# Fitting a minibinder to an Actinoplanes DNA ligase

The binder covers a patch of strands and loops on an ATP-dependent DNA ligase from Actinoplanes, where nonpolar side chains lie among several arginines. The target sequence may represent just one domain of the enzyme.

Target: MNEPPAVTEPAFVLHDHRKPRPHFDLRLEQDGVLRSWALPRGLPTDPARNRLAIAVPDHALDHLTYTDEHKFIADIGWWQPEDSNDRRLLFTLHGRGPARRYALIHTGGTSWLAHLTKDQPAA

Starting binder, 82 residues: QSPAELGKAALRSVFKPFTEKSPRAKELANQMAKAIENADKKELIRVFKKFWKTIENMPGFNADLVEQRLEYALLQVEKMNQ

Computed backbone of the complex, before any changes:
């Protein structure tokens, strides 16, 4: 069978920053840039406990694979947006492990909450 | 945005529900903003402890999220001090 046409999904990366203080950055490819949030404690692991996400300036796409002695890739792959509006992004991350579905919920200014949904793909 | 402005933004959403209802919380939030502007980590932590005590029994207090906002403010102050 000849290869079907490739569908290029938008990329994501979760960067693990070690200095000056440990934190994570989630970056989602959208509209030719990496839309980015700083996450002091990373993505949530419990649907009952949201985590802080702070919107930060967009990064250029070449930042997707950037690493250095203090910045590592904790996860990388593609993301699938779902129903979203100005206050809420609903999406699934397809990284190195099982796919995980999240919401980013805008709470004001640069402040967002990251939420792990109760319903998860391929449960 | 500068590290100082990012640090103050991290505290802003926690500030508003409490500072609208408590002049003491508002004054302490202003002192935290000043500590961030001065890159003064020790003062930020000192005032944060007072702020916590002022708001911990108020409706809407969420310890985990308030701590995470401090952690982000500390990140920005530490970047300023590099």

Every complex here is a computer model, and every outcome is predicted from those models rather than measured. The binder starts out meeting the target mainly through helix 4. Each round makes substitutions in the parent, the best design so far, and is judged against it.

## The edges of the interface

Round 1 changes the binder's serine 13 to methionine and leucine 74 to alanine. Ser13, in helix 1, grazes the target's Ser111, while Leu74, in helix 4, rests against its Arg21. Would these substitutions compromise the binder's hold?

Prediction: Yes, severely, so the parent stays. The variant cannot be placed reliably on the target. Alanine may offer Arg21 too little surface, or methionine may crowd helix 1.

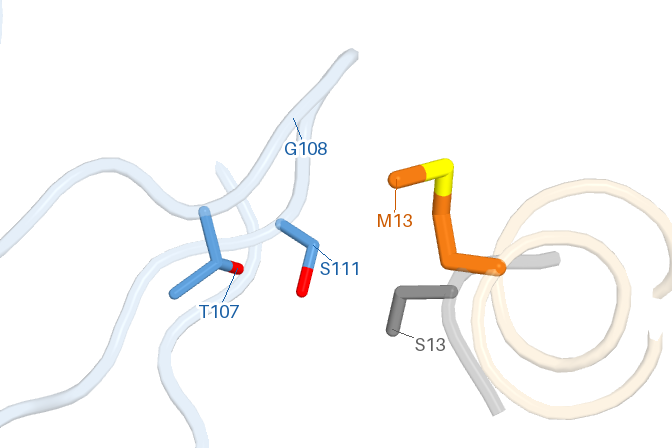
Serine 13 to methionine near the target's Thr107, Gly108 and Ser111, with the old side chain gray, the new one orange and target residues blue. Dashes in these pictures mark polar contacts in a single prediction; a bond that most other predictions lack is treated as absent in the text.

Round 2 changes aspartate 64 to glutamate and leucine 74 to lysine. Asp64, in helix 4, only brushes the target's Arg41 and Arg49; Leu74 lies against Arg21. Should we expect the binder to improve?

Prediction: No, expect a steep decline, and the parent stands. No dependable binding arrangement emerges. Lysine would put a positive charge beside Arg21, making it the likelier cause.

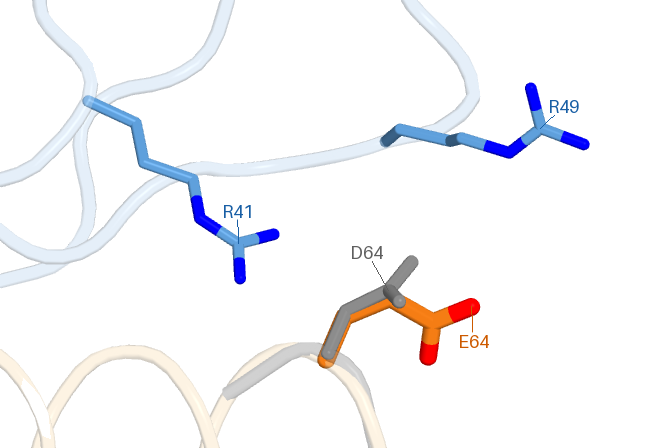
Aspartate 64 to glutamate, overlaid on the parent's pose near the target's Arg41 and Arg49.

Round 3 changes valine 14 to phenylalanine and aspartate 64 to glutamate. Val14, in helix 1, has no consistent target contact, and Asp64 skims the target's Arg41 and Arg49. Is the result a worse binder than the parent?

Prediction: No, it binds better, and both substitutions carry forward. Glu64 forms a salt bridge with Arg49, plausibly because its extra methylene extends the charge's reach. Phe14 makes no lasting target contact here, though an indirect contribution is possible.

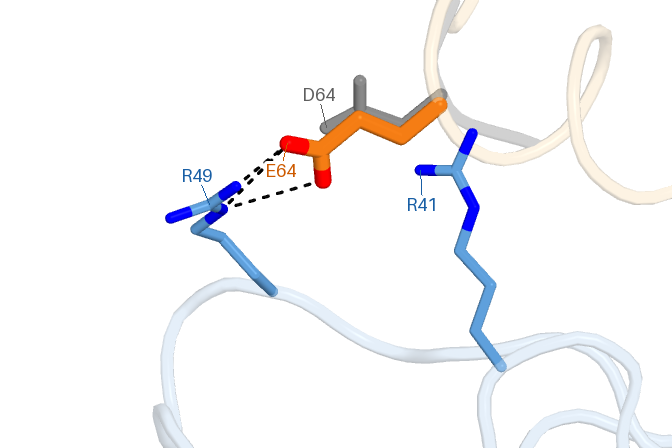
Aspartate 64 to glutamate beside the target's Arg41 and Arg49.

## Along helix 4

Round 4 changes glutamate 67 to alanine and leucine 74 to tyrosine. Glu67 forms a salt bridge with the target's Arg41, and Leu74 leans on Arg21. What does this do to binding?

Prediction: Binding becomes much weaker, so we keep the parent. The variant's placement is uncertain. Removing the charge pair or adding a bulky ring could each be responsible.

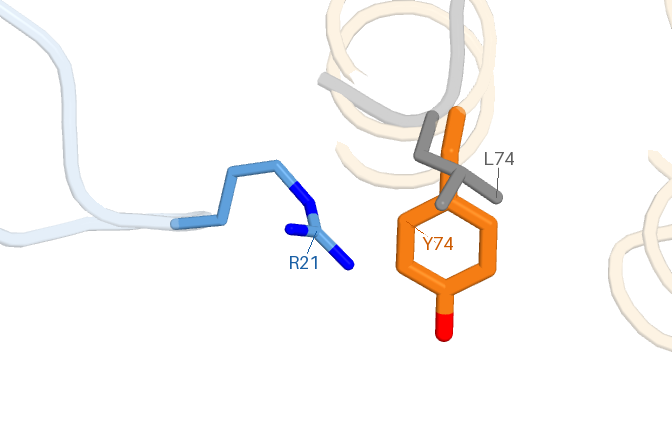
Leucine 74 to tyrosine, overlaid on the parent's pose beside the target's Arg21.

Round 5 changes leucine 65 to arginine and leucine 75 to tyrosine. Leu65 nestles against the target's Arg51, Leu52 and Leu113, and Leu75 against Pro20, Arg21 and His23. Is the hold likely to suffer?

Prediction: Yes, greatly, and the parent remains. The model offers no trustworthy pose. Arginine would bring charge to a largely greasy spot beside Arg51, and tyrosine may not fit where leucine does; either could matter.

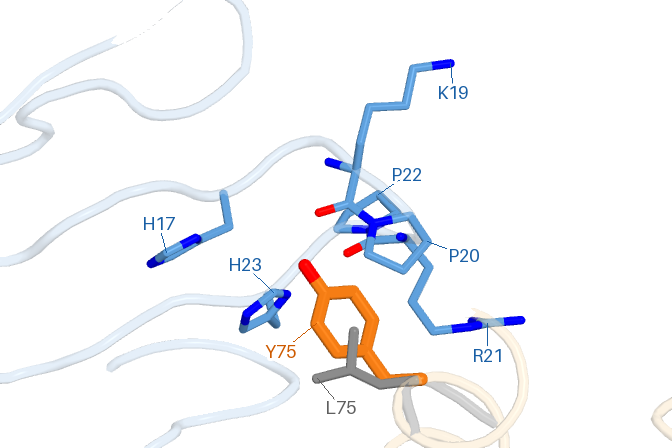
Leucine 75 to tyrosine, overlaid on the parent's pose near the target's Pro20, Arg21 and His23.

Round 6 changes tyrosine 72 to glutamine. The tyrosine covers the target's Ala38, Pro40 and Ile54. If we introduce this substitution, should we expect an improvement?

Prediction: No, expect a large decline, leaving the parent in place. Gln72 touches only Ile54, and the binder's Arg69 loses its hydrogen bond to the target's Ser111. A slim, polar side chain seems a poor cover for this nonpolar patch.

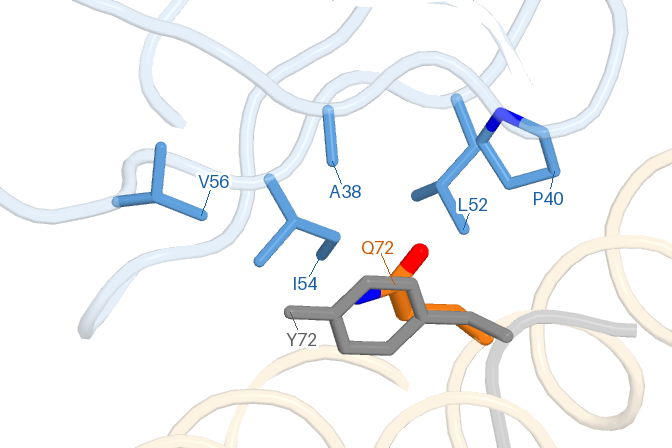
Tyrosine 72 to glutamine near the target's Ala38, Pro40 and Ile54.

Round 7 changes glutamine 68 to glutamate. Gln68 lies against the target's Arg41, Arg51 and Leu52, and hydrogen bonds to the Leu52 backbone. Does this make a worse binder than the parent?

Prediction: Yes, it binds worse and is set aside. Glu68 keeps those contacts and adds a salt bridge with Arg51, while the binder's Leu65 loses touch with that arginine. The contacts do not clearly explain the decline, though stripping water from a charged group can cost more than a salt bridge repays.

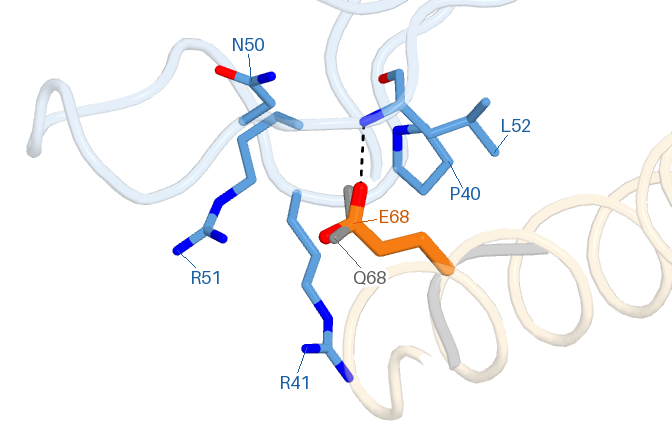
Glutamine 68 to glutamate near the target's Arg41, Arg51 and Leu52.

## Helix 1 and other sites

Round 8 changes alanine 10 to serine and glutamate 78 to phenylalanine. Ala10, in helix 1, grazes the target's Ile54. Glu78, in helix 4, touches Pro20 and forms a salt bridge with Arg21. What is the consequence for binding?

Prediction: Binding becomes weaker, and the parent stays. Ser10 hydrogen bonds to the target's Thr110 and Phe14 reaches Leu52, but Phe78 retains only Pro20. The binder also loses contacts from Leu75 to Arg21, Tyr72 to Pro40 and Arg69 to Ser111. Letting go of Arg21 may outweigh the gains.

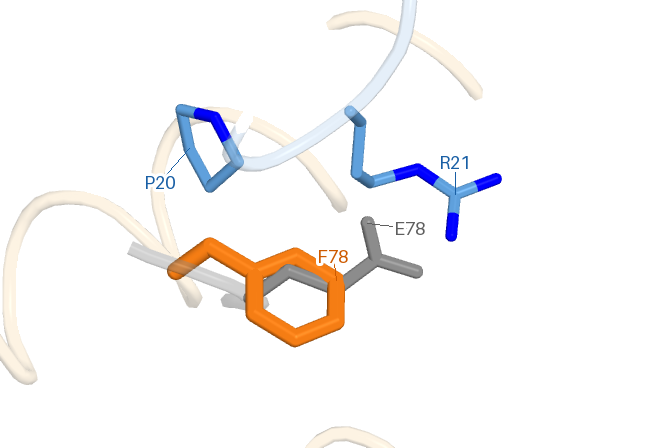
Glutamate 78 to phenylalanine beside the target's Pro20 and Arg21.

Round 9 changes alanine 9 to glutamate in helix 1 and alanine 29 to valine in helix 2. Neither alanine consistently touches the target. Would the pair compromise the hold?

Prediction: Unlikely; the hold probably tightens, and this becomes the parent. Glu9 just brushes the target's Thr110, and Val29 has no regular target contact. Phe14 now meets Leu52, while Tyr72 leaves Pro40 and Arg69 loses its hydrogen bond to Ser111. Similar shifts accompanied round 8, so the contacts leave the gain unexplained.

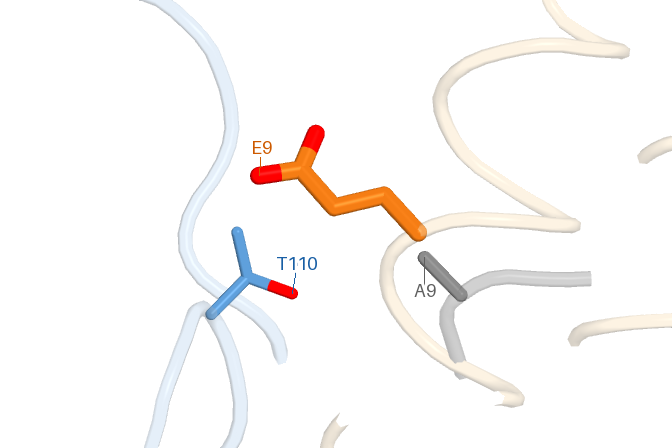
Alanine 9 to glutamate beside the target's Thr110.

## The middle of helix 4 and its flanks

Round 10 changes tyrosine 72 to phenylalanine. In this parent, Tyr72 rests on the target's Ala38 and Ile54. Should we expect a better binder?

Prediction: No, expect no meaningful change, so tyrosine stays. Phe72 keeps the same contacts. Together with round 6, this suggests that the ring matters and the hydroxyl adds little.

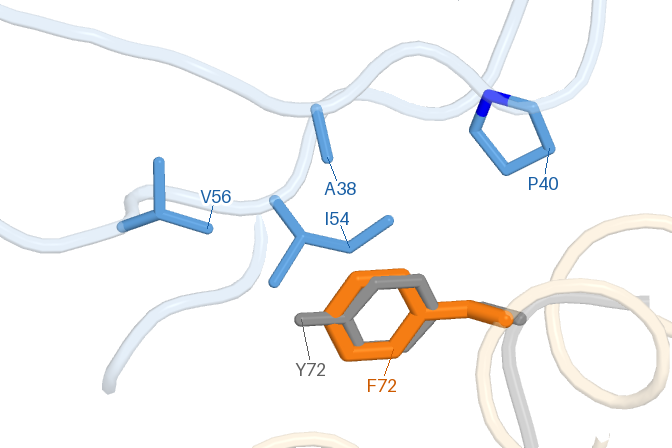
Tyrosine 72 to phenylalanine near the target's Ala38, Pro40 and Ile54.

Round 11 changes glutamate 71 to arginine. Glu71 forms a salt bridge with the target's Arg41. Is the variant worse than its parent?

Prediction: Yes, it binds far worse and is dropped. It has no reliable position on the target. Reversing the charge probably turns attraction to Arg41 into repulsion.

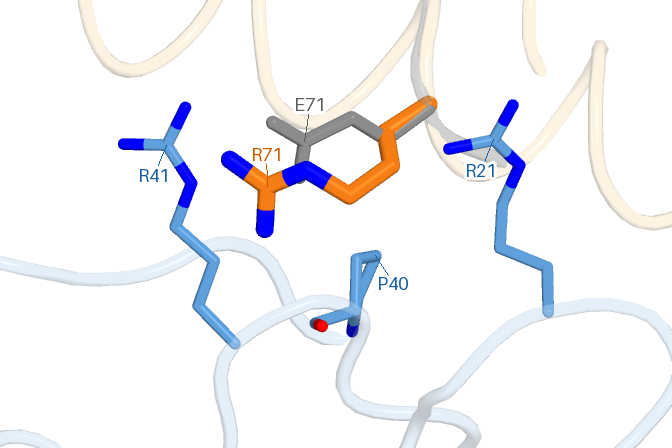
Glutamate 71 to arginine, overlaid on the parent's pose near the target's Arg21, Pro40 and Arg41.

Round 12 changes glutamine 68 to glutamate in the current parent, where Gln68 touches the target's Arg41 and Leu52 and hydrogen bonds to the Leu52 backbone. How does binding respond?

Prediction: Binding is essentially unchanged, and glutamine stays. Glu68 preserves those interactions and also touches Pro40 and Arg51, without a salt bridge. The effect apparently depends on the parent, but neither setting rewards a charge here.

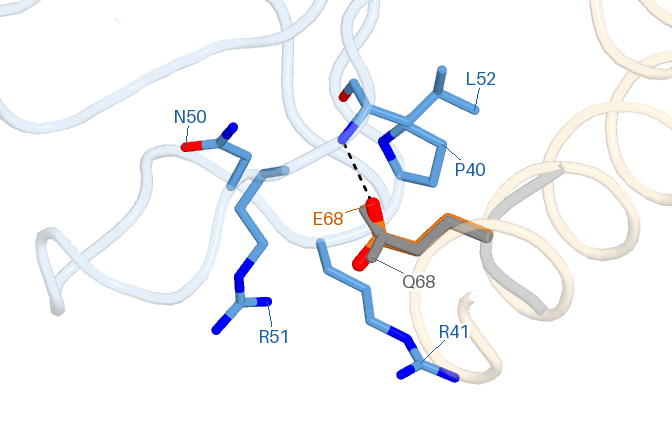
Glutamine 68 to glutamate near the target's Pro40, Arg41, Arg51 and Leu52.

Round 13 changes glutamate 64 to arginine and leucine 75 to lysine. Glu64 pairs with the target's Arg49, and Leu75 sits against Pro20, Arg21 and His23. Would this loosen the binder's hold?

Prediction: Yes, drastically, so the parent stands. The model cannot place the variant with confidence. Each substitution sets a positive charge near a target arginine, so either or both may cause repulsion.

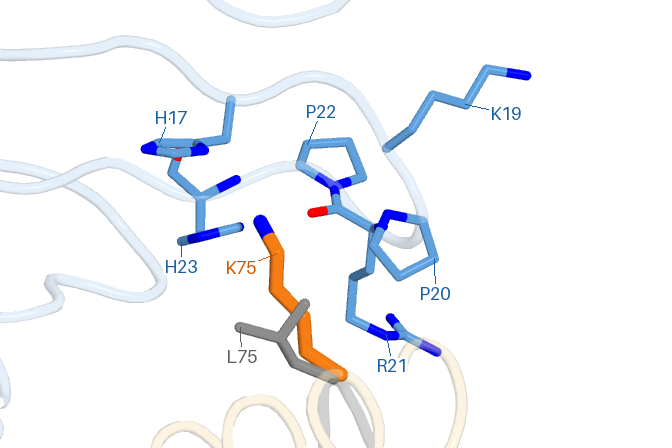
Leucine 75 to lysine, overlaid on the parent's pose near the target's Pro20, Arg21 and His23.

Round 14 changes arginine 69 to alanine. Arg69, in helix 4, lies against the target's Leu52. Should we expect the binder to improve?

Prediction: Yes, a large improvement is expected, and this becomes the parent. Ala69 only skims Leu52, but the binder's Ser13 now contacts the target's Gly109 and Thr110, hydrogen bonding to the Thr110 backbone. Glu78 fits less closely against Arg21 but keeps its salt bridge. Removing the long side chain may let helix 1 settle onto the target, and it also sheds positive charge facing an arginine-rich surface.

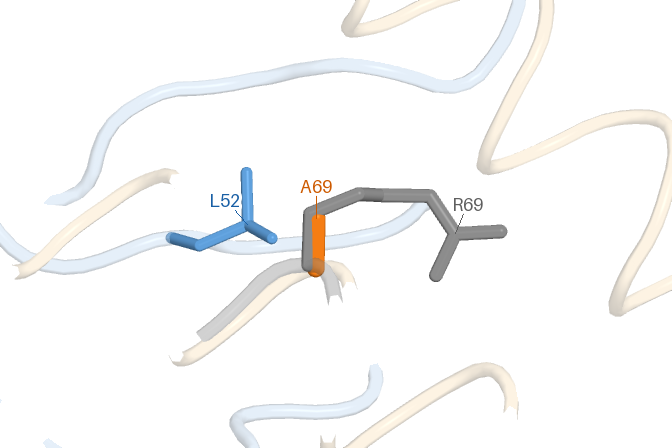
Arginine 69 to alanine beside the target's Leu52.

## Around the interface

Round 15 changes glutamate 9 to methionine. Glu9 now rests against the target's Thr110. Does the substitution make a worse binder?

Prediction: No, it binds about the same, and glutamate is retained. Met9 touches Thr110 only lightly, suggesting that neither charge nor close contact is essential here.

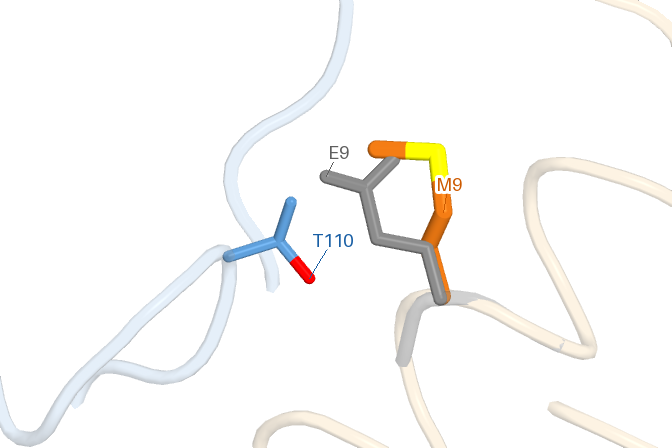
Glutamate 9 to methionine beside the target's Thr110.

Round 16 changes lysine 41 to tryptophan and glutamate 67 to tryptophan. The binder's Lys41, in helix 3, sits near the like-charged Arg21 of the target, while Glu67 pairs with the target's Arg41. What follows for binding?

Prediction: Binding becomes much weaker, and the parent stays. Trp41 makes no persistent target contact, and Trp67 merely grazes Arg41. The lost salt bridge probably outweighs any relief from repulsion, although neither substitution is tested alone.

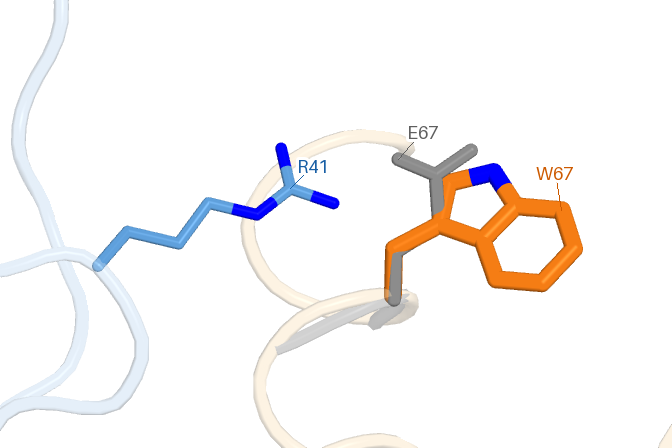
Glutamate 67 to tryptophan beside the target's Arg41.

Round 17 changes tyrosine 72 to phenylalanine in the current parent, where the ring still covers the target's Ala38 and Ile54. Is the hold likely to be compromised?

Prediction: Unlikely; it probably stays the same, so tyrosine remains. Phe72 keeps both contacts, and Glu78 regains its close fit against Arg21. Again the hydroxyl looks dispensable.

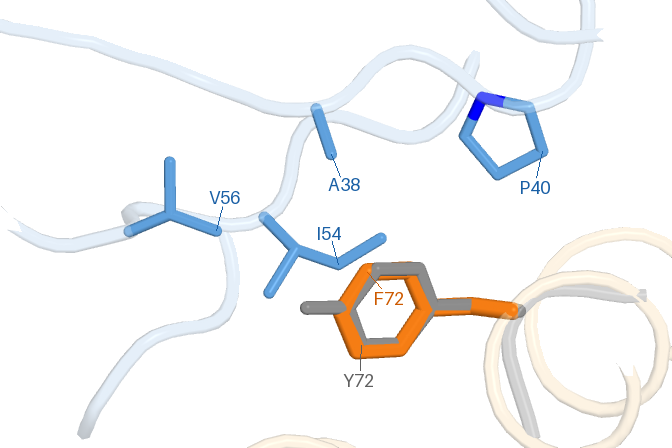
Tyrosine 72 to phenylalanine near the target's Ala38 and Ile54.

## What this target wants

The best design comes from round 14, with a confidently modeled interface and far better predicted binding than the start. It carries Glu9, Phe14, Val29, Glu64 and Ala69.

Final binder: QSPAELGKEALRSFFKPFTEKSPRAKELVNQMAKAIENADKKELIRVFKKFWKTIENMPGFNAELVEQALEYALLQVEKMNQ

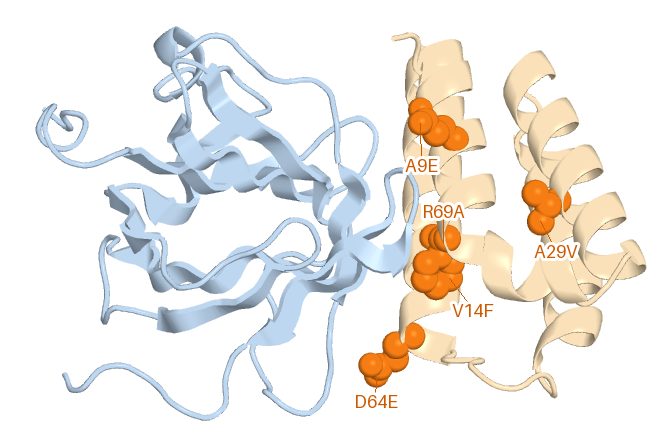
The final complex, with the target pale blue, the binder pale orange and side chains that differ from the start as orange spheres.

The predictions favor acidic binder residues facing the target's arginines: Glu64 at Arg49, Glu67 and Glu71 at Arg41, and Glu78 at Arg21. Evidence is most direct for Glu71, the only one changed alone.

They also favor an aromatic ring at binder position 72, over the target's Ala38 and Ile54, and neutral glutamine at 68, bonded to the Leu52 backbone. Leucines at 65, 74 and 75 look worth keeping, though they were only replaced alongside other residues. A small side chain at 69 appears to help Ser13 reach the target's Thr110 loop, while position 9 seems tolerant.

The models argue against positive charge near the target's arginines, against trading salt bridges for bulky rings, and against replacing the ring at 72 with a slim polar side chain.